The starting design is a 75-residue minibinder against a CopG-family ribbon-helix-helix protein from Nitrososphaeraceae.

Target: MTDDSKKTVTMTFRIEEGVMGKLRSESEKREVSLNTLVNQILKRFVEWDVYEPKIGMIPIARPIVHTLFENMEREEIIEMAQKVGKGVVHDIALFMKTRMDLSSFLSWLETRMKSSSIEFSHSENEGRHVFVMKHDLGYNWSLYHKTLLEQIFNEILNRRVDIVTSNTMLTLTVDE

Starting design: DFFDEFDFLPPEVLIYLLSIMSKELLEKAFEKVEKEIEKIKEDRKKDPDEIIIEDEDSDEELAELIKKAFRENFG

Here is the predicted structure of the unmutated complex.
Amino acid sequence: MTDDSKKTVTMTFRIEEGVMGKLRSESEKREVSLNTLVNQILKRFVEWDVYEPKIGMIPIARPIVHTLFENMEREEIIEMAQKVGKGVVHDIALFMKTRMDLSSFLSWLETRMKSSSIEFSHSENEGRHVFVMKHDLGYNWSLYHKTLLEQIFNEILNRRVDIVTSNTMLTLTVDE
Amino acid sequence: DFFDEFDFLPPEVLIYLLSIMSKELLEKAFEKVEKEIEKIKEDRKKDPDEIIIEDEDSDEELAELIKKAFRENFG
């Protein structure tokens, strides 16, 4: 994922005063500049929101997601990921990225996790890439994603991946 | 911040989740969900002026403004 050879464009917009007031208040609450907040909103719009009506994913409050997943047995989570989750995630990622290679899928994964306000960080050392996803959705949510991601990497991307899970974390390691 | 955060599930996954729950397990899950809803309602009382963070109408208005701005400048 290449960034920071920043190519930016400056444009002037007329925005309703009430909307700007809410944006300023939100930027103060999040402790970011107004410019940073607006860029975050626009980035989310072009990477996720334009696709949302077409991919059919349903927004559900995170505590409810946690509860639904935690009421399942481990074996049922694994079965769901294999029977349903892998295929649906593959189809959605391919639709949004138009190709299914390692970099495109990892980019999709970042977008998907950030759409749910899940921390997504990336580090690289000598060709080994580590992605950390930090969440509050419980162990079964981590297990579900580990299971479907392992299958996508192995069966579709033809890549080995190591995924470690906890109640609050997925750590995904992949070489080059 | 509960009011600002959602996860996204494909409908196929949600249907699968519901289809494998027994009646007893489903009742326990709903009981837990009702407790989470009550927490949401209590949080709203603590700051009633902040009721719009999860205001889908306000979010939709902002999204339409941005879409319009995109069309006028890029489309």
């Amino acid at each position: 994922m290449t960034d920071d050879s920043k190519k930016t464009v400056t444009m002037t917009f007329r925005i309703e005063e009430g909307v700007m007031g809410k944006l300023r208040s939100e930027s103060e609450k999040r402790e970011v500049s107004l410019n940073t907040l607006v860029n975050q909103i626009l980035k989310r719009f072009v990477e996720w929101d334009v696709y949302e009506p077409k991919i059919g994913m349903i927004p559900i409050a995170r505590p409810i997601v946690h509860t639904l997943f935690e009421n399942m047995e481990r074996e049922e989570i694994i079965e769901m990921a294999q029977k349903v989750g892998k295929g649906v995630v593959h189809d959605i990622a391919l639709f949004m990225k138009t190709r299914m290679d390692l970099s495109s899928f990892l980019s999709w994964l970042e977008t998907r996790m950030k759409s749910s306000s899940i921390e997504f960080s990336h580090s690289e050392n000598e060709g080994r890439h580590v992605f950390v996803m930090k969440h509050d959705l419980g162990y079964n949510w981590s297990l579900y994603h580990k299971t479907l991601l392992e299958q996508i990497f192995n069966e579709i991307l033809n890549r080995r991946v190591d995924i470690v899970t906890s109640n609050t974390m997925l750590t995904l390691t992949v070489d080059e | 911040d509960f009011f600002d955060e959602f996860d996204f599930l494909p409908p196929e996954v949600l249907i699968y989740l519901l289809s494998i729950m027994s009646k007893e397990l489903l009742e326990k899950a709903f009981e837990k969900v009702e407790k989470e809803i009550e927490k949401i309602k209590e949080d709203r009382k603590k700051d009633p002026d902040e009721i719009i963070i999860e205001d889908e109408d306000s979010d939709e208005e902002l999204a339409e403004l941005i879409k319009k701005a995109f069309r006028e400048n890029f489309g």

Binder residues 6 to 9 form a strand that pairs with the target's strand at I58 and I60. The binder's first helix lies against target M72, M80 and V88, and its second against I64, T67 and N71. All structures and effects on binding described here come from computation, not experiment. Each round makes substitutions in the working design, the best binder so far.

Problem: Binder M21 sits in a loop against target L68. What follows from M to F at position 21?

Solution: Predicted affinity is lower, and the variant has no reliable pose. The rigid ring may fit less easily than flexible methionine.

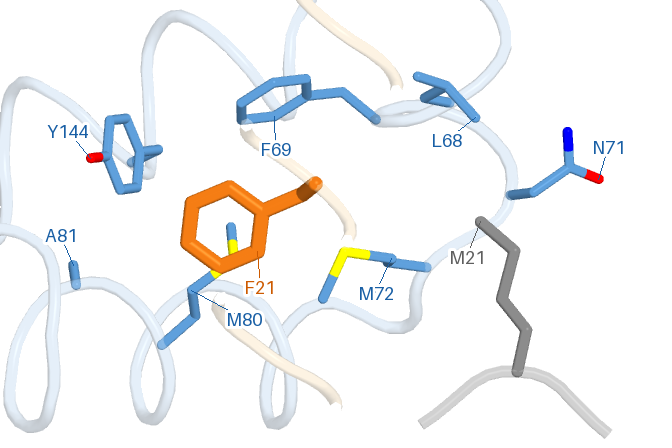
M to F at position 21, overlaid on the earlier pose near target L68 and N71, with the old side chain gray, the new orange and target residues blue. The close-ups each come from a single predicted structure, whose polar contacts are dashed; the text goes by what most predictions agree on, which may be fewer bonds.

Problem: This round combines F to V at position 2, F to Y at 8 and K to V at 32. F2 has no lasting contact, strand residue F8 lies against target W48, E52, M57, P59 and S115, and K32 touches target T67. How does it fare?

Solution: The set is predicted to be tolerated, with little change, and is not kept. Y8 adds a hydrogen bond to target R44, V32 moves to target P63 and I64, and V2 stays free. Gains and losses may cancel.

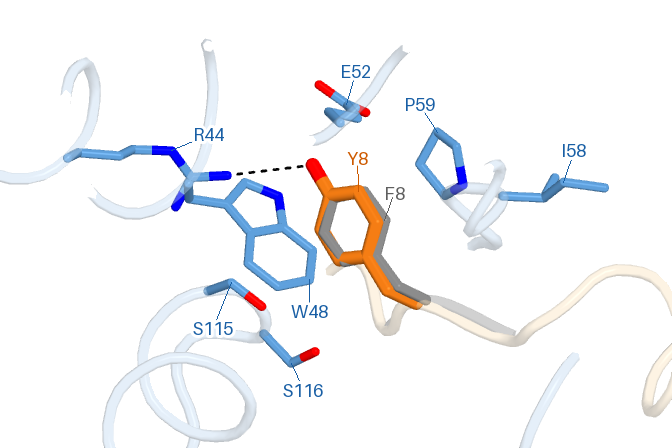
F to Y at position 8, among target R44, W48 and P59.

Problem: F to Y at position 8 returns with Y to F at 16, L to M at 17 and D to N at 59. In the first helix, Y16 touches target M80 and V84, and L17 touches M72 and M80; D59 has no stable partner. What happens?

Solution: Predicted affinity is higher, and all four enter the working design. Y8 hydrogen-bonds to target R44, F16 adds target M72 and E79, and M17 adds target L68 and F69, while N59 remains unengaged. Fuller hydrophobic packing plausibly helps, though no substitution can be credited alone.

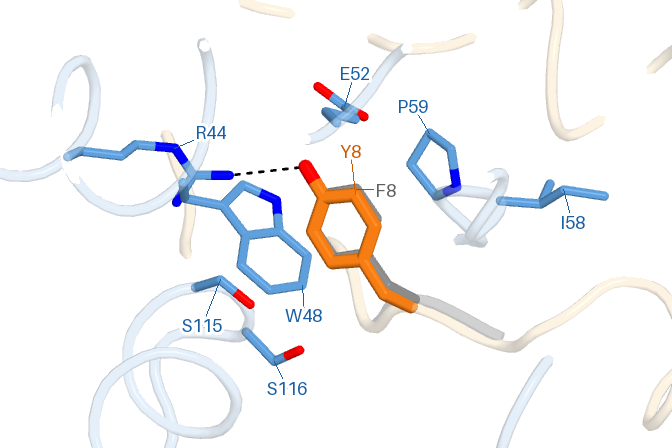
F to Y at position 8, with target R44, W48, E52 and S115.

Problem: Consider F to L at position 6, E to R at 12, L to I at 14 and E to M at 36. The old residues touch, respectively, target P59 to A61, V88, I60 and I64. What is the effect?

Solution: Predicted affinity is much lower, with no dependable pose. Reshaping two side chains beside target I60 could be responsible, but so could the charge changes.

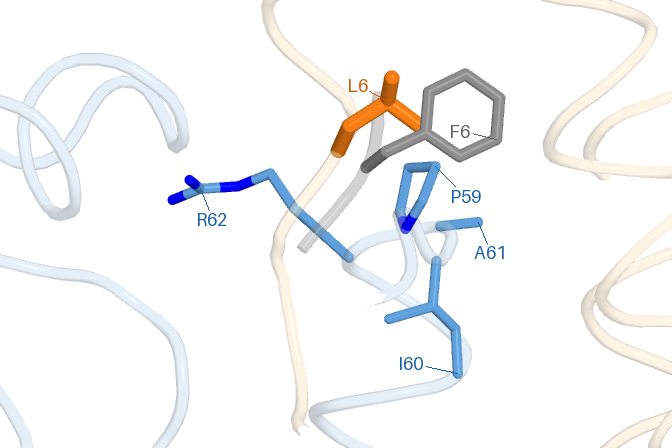
F to L at position 6, beside target P59, I60 and A61.

Problem: M21 still rests on target L68 in the updated working design. What does M to F at position 21 do here?

Solution: It is predicted to be severely damaging, again leaving the pose uncertain. Losses in two backgrounds suggest that this site accommodates a ring poorly.

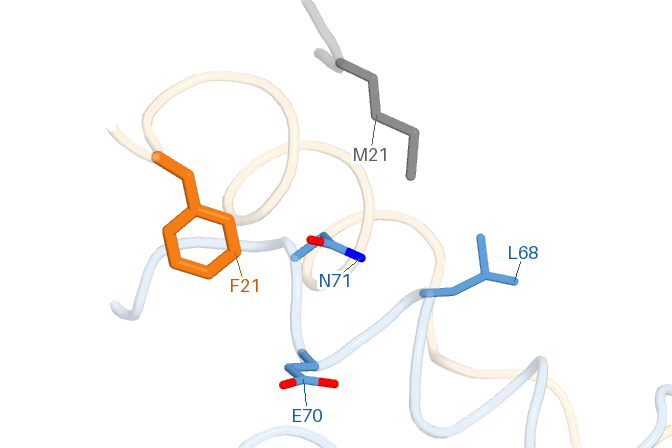
M to F at position 21, overlaid on the earlier pose near target L68, E70 and N71.

Problem: Take F to K at position 2, M to Q at 21, K to E at 32 and E to N at 50. F2 now touches target R30, M21 touches L68, K32 touches T67, and E50 grazes E26 and K29. Which way does the prediction move?

Solution: Predicted affinity is lower, and no convincing pose emerges. Polar replacements for F2 and M21 may sacrifice useful packing, although their effects are not isolated.

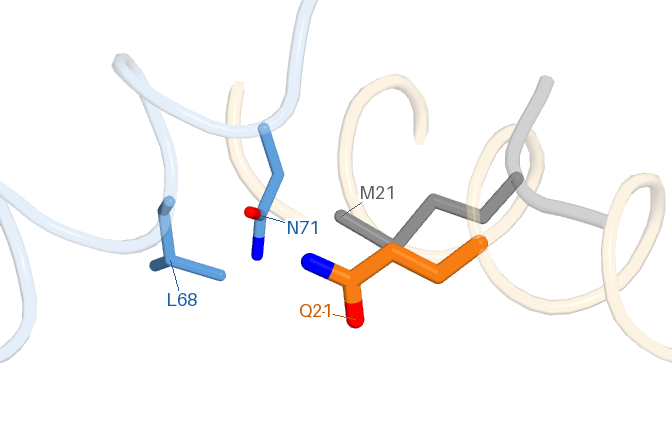
M to Q at position 21, near target L68 and N71.

Problem: A round brings F to Y at position 6, M to K at 21, E to L at 36 and D to E at 55. F6 lies along target P59 to A61, M21 meets L68, E36 meets I64, and D55 brushes P59. What results?

Solution: The combination is predicted to be damaging, and the binder shifts. Y6 keeps the old contacts, K21 trades target L68 for a hydrogen bond to the N71 backbone, and L36 and E55 hold no steady contact. Lost packing may explain the decline.

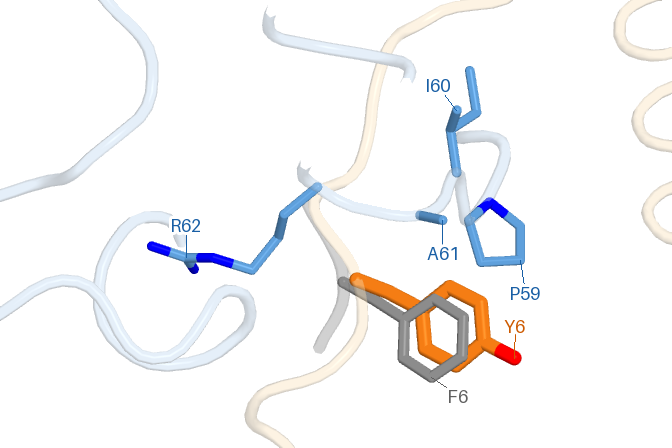
F to Y at position 6, alongside target P59 to R62.

Problem: The substitutions are D to Q at positions 4 and 7, L to F at 9 and E to D at 36. D4 hydrogen-bonds to target R62 and S117. D7 forms a salt bridge with target R112 and hydrogen bonds to S116 and W141. L9 touches target I60 and F69, and E36 touches I64. What is expected?

Solution: Predicted affinity is lower, without a trustworthy pose. Neutral glutamine cannot preserve D7's salt bridge, one plausible cause among several.

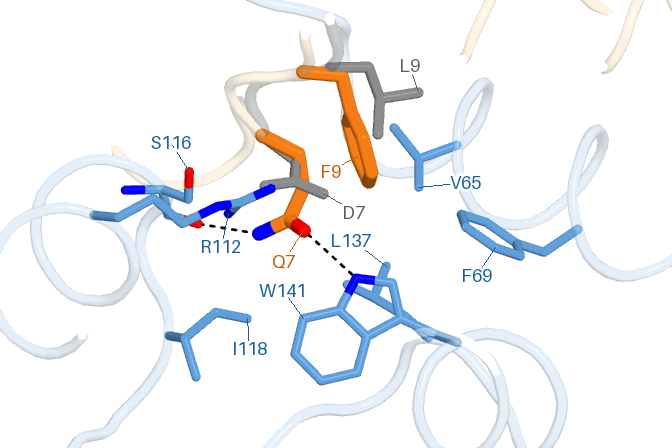
D to Q at position 7 and L to F at 9, near target R112, W141 and F69.

Problem: Binder M17 nestles among target L68, F69, M72 and M80. How does M to F at position 17 compare?

Solution: Predicted affinity is lower. F17 touches the same residues, so the contacts do not explain the loss; perhaps a flexible chain fits this hydrophobic cluster better.

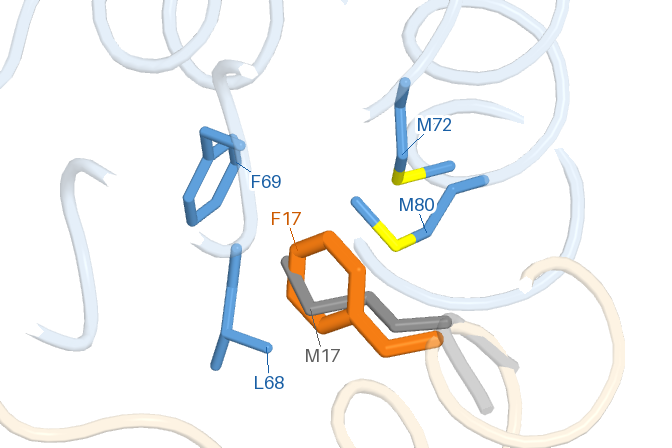
M to F at position 17, amid target L68, F69, M72 and M80.

Problem: Now come F to I at position 6, L to Y at 9, D to E at 47 and S to Y at 58. F6 and L9 lie along the target strand, D47 skims target K29, and S58 hydrogen-bonds to the target P59 backbone. What is their joint effect?

Solution: They are predicted to be very damaging, and the binder cannot be placed reliably. Bulky tyrosines at 9 and 58 might crowd the paired strands.

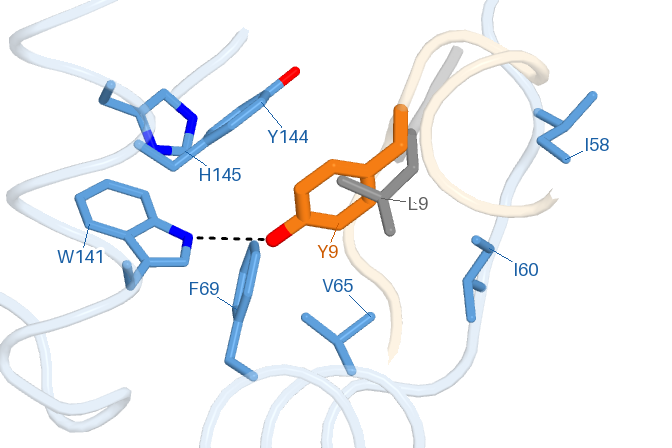
L to Y at position 9, near target I60, F69 and W141.

Problem: Binder L14 leans on target I60 from the first helix. What about L to Y at position 14?

Solution: Predicted affinity is lower, and the pose is unresolved. A large ring with a polar tip probably suits this aliphatic patch less well than leucine.

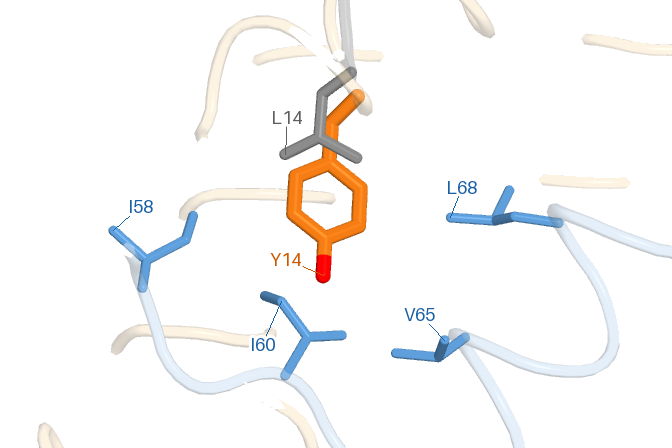
L to Y at position 14, near target I60 and L68.

Problem: L9 pairs with the target I58 backbone and touches I60 and F69, while P11 only grazes target G56 and I58. What follows L to G at position 9 with P to Q at 11?

Solution: Predicted affinity is far lower, with no credible pose. Glycine removes a hydrophobic side chain, and both substitutions could loosen the backbone where strand meets helix.

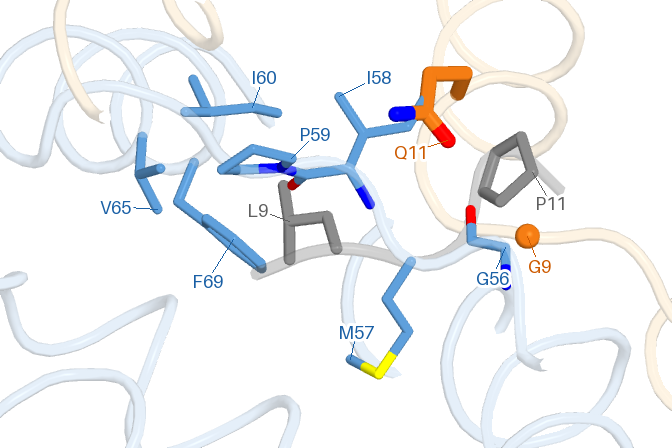
L to G at position 9 and P to Q at 11, overlaid on the earlier pose near target I58, I60 and F69.

Problem: Binder F6 covers target P59, I60 and A61. What does F to R at position 6 do?

Solution: It is predicted to be advantageous and joins the working design. R6 still touches target P59 and I60 but approaches the like charge of target R44. These contacts leave the gain unexplained, though a ring is evidently dispensable here.

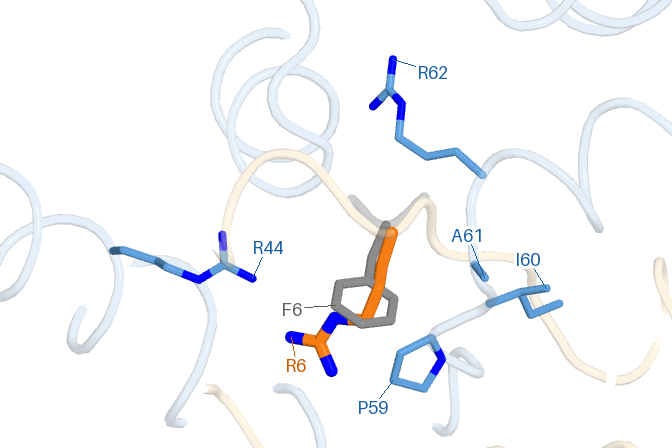
F to R at position 6, near target R44, P59 and I60.

Problem: Binder D55, in a loop, makes only glancing contact with target P59. How does D to M at position 55 fare?

Solution: Predicted affinity is sharply lower. M55 finds no stable partner, and binder L62 loses target I60. The binder may settle differently, leaving methionine with nothing to pack against.

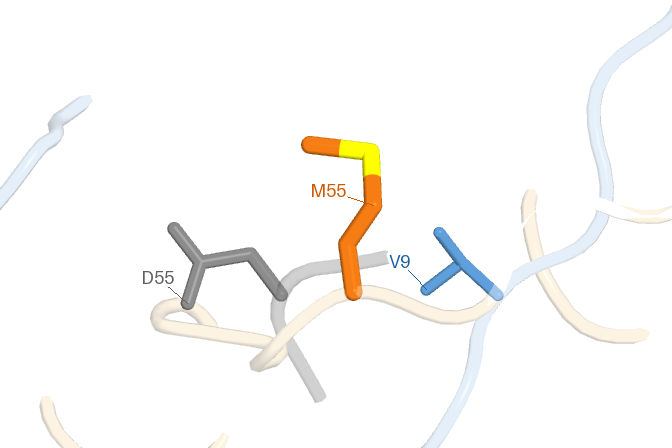
D to M at position 55, with the earlier binder overlaid on the new pose and target V9 drawn.

Problem: Consider E to N at position 5, V to E at 13 and A to V at 29. E5 pairs with the target R62 backbone, V13 touches target M80 and Y144, and A29 scarcely reaches target L68. What is the outcome?

Solution: Predicted affinity is higher, and all three are carried forward. N5 keeps the backbone pairing, E13 gives up target M80 but hydrogen-bonds to Y144, and V29 packs against target L68. Binder K32 loses target T67. The new hydrogen bond and the added packing may both contribute.

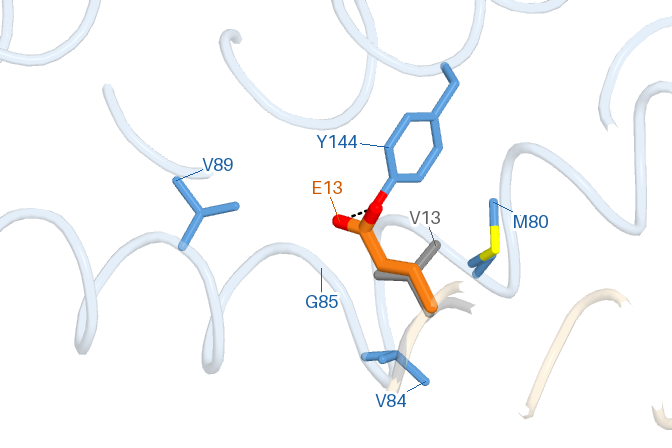
V to E at position 13, near target M80 and Y144.

Problem: L25, in the second helix, touches target N71, and D55 now has no lasting contact. What comes of L to K at position 25 with D to M at 55?

Solution: The pair is predicted to be advantageous and is kept. K25 hydrogen-bonds with target N71, and M55 lies on target P59 to A61. Binder L14, M21 and K28 gain target L68, N71 and T67, respectively, while binder K32 loses I64 and L62 loses I60. Since M55 alone was predicted to be very damaging earlier, its value seems to depend on the surrounding sequence.

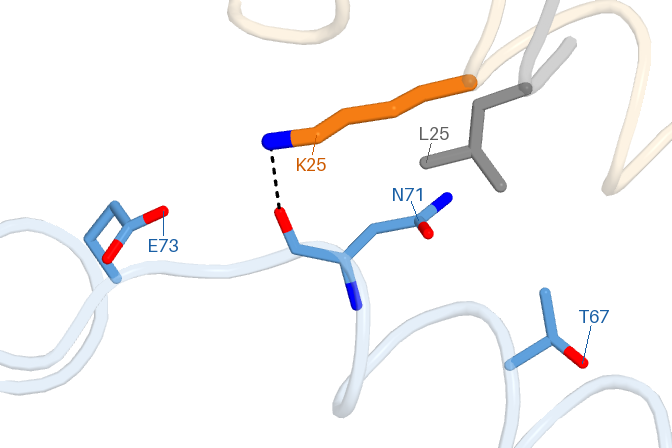
L to K at position 25, near target T67, N71 and E73.

This working design is the best overall, with a confidently modelled interface and much higher predicted affinity than the start.

Final design: DFFDNRDYLPPEELIFMLSIMSKEKLEKVFEKVEKEIEKIKEDRKKDPDEIIIEMEDSNEELAELIKKAFRENFG

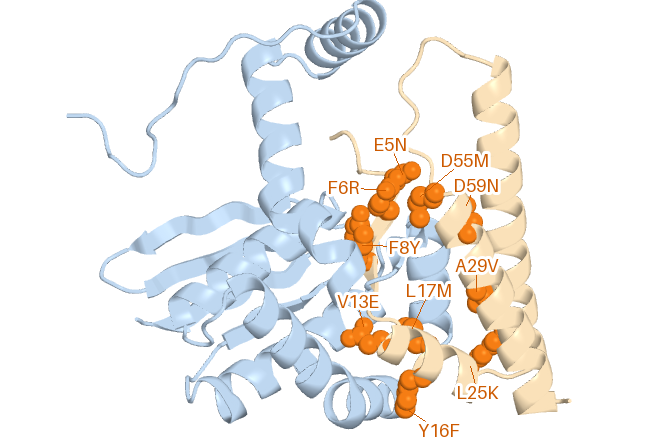
The final complex, with the target pale blue, the binder pale orange and side chains that differ from the start as orange spheres.

The predictions favor a binder strand paired with target I58 to R62. It carries aspartate at 7 for target R112, S116 and W141, tyrosine at 8 for target W48 and R44, and leucine at 9 for target I60 and F69, although these positions were only varied alongside others. Arginine is preferred to phenylalanine at 6.

The target's hydrophobic surface around I60, L68, M72 and M80 appears to suit leucine at binder position 14 and methionine at 17 and 21. Phenylalanine at 16 and valine at 29 extend that packing, while glutamate at 13 and lysine at 25 offer hydrogen bonds to target Y144 and N71; each arrived as part of a favorable group.

The predictions argue against aromatic rings at 14, 17 and 21 and, less directly, against replacing D7 or L9 or making position 21 polar. Methionine at 55 is favored only in a setting where it reaches the target's strand.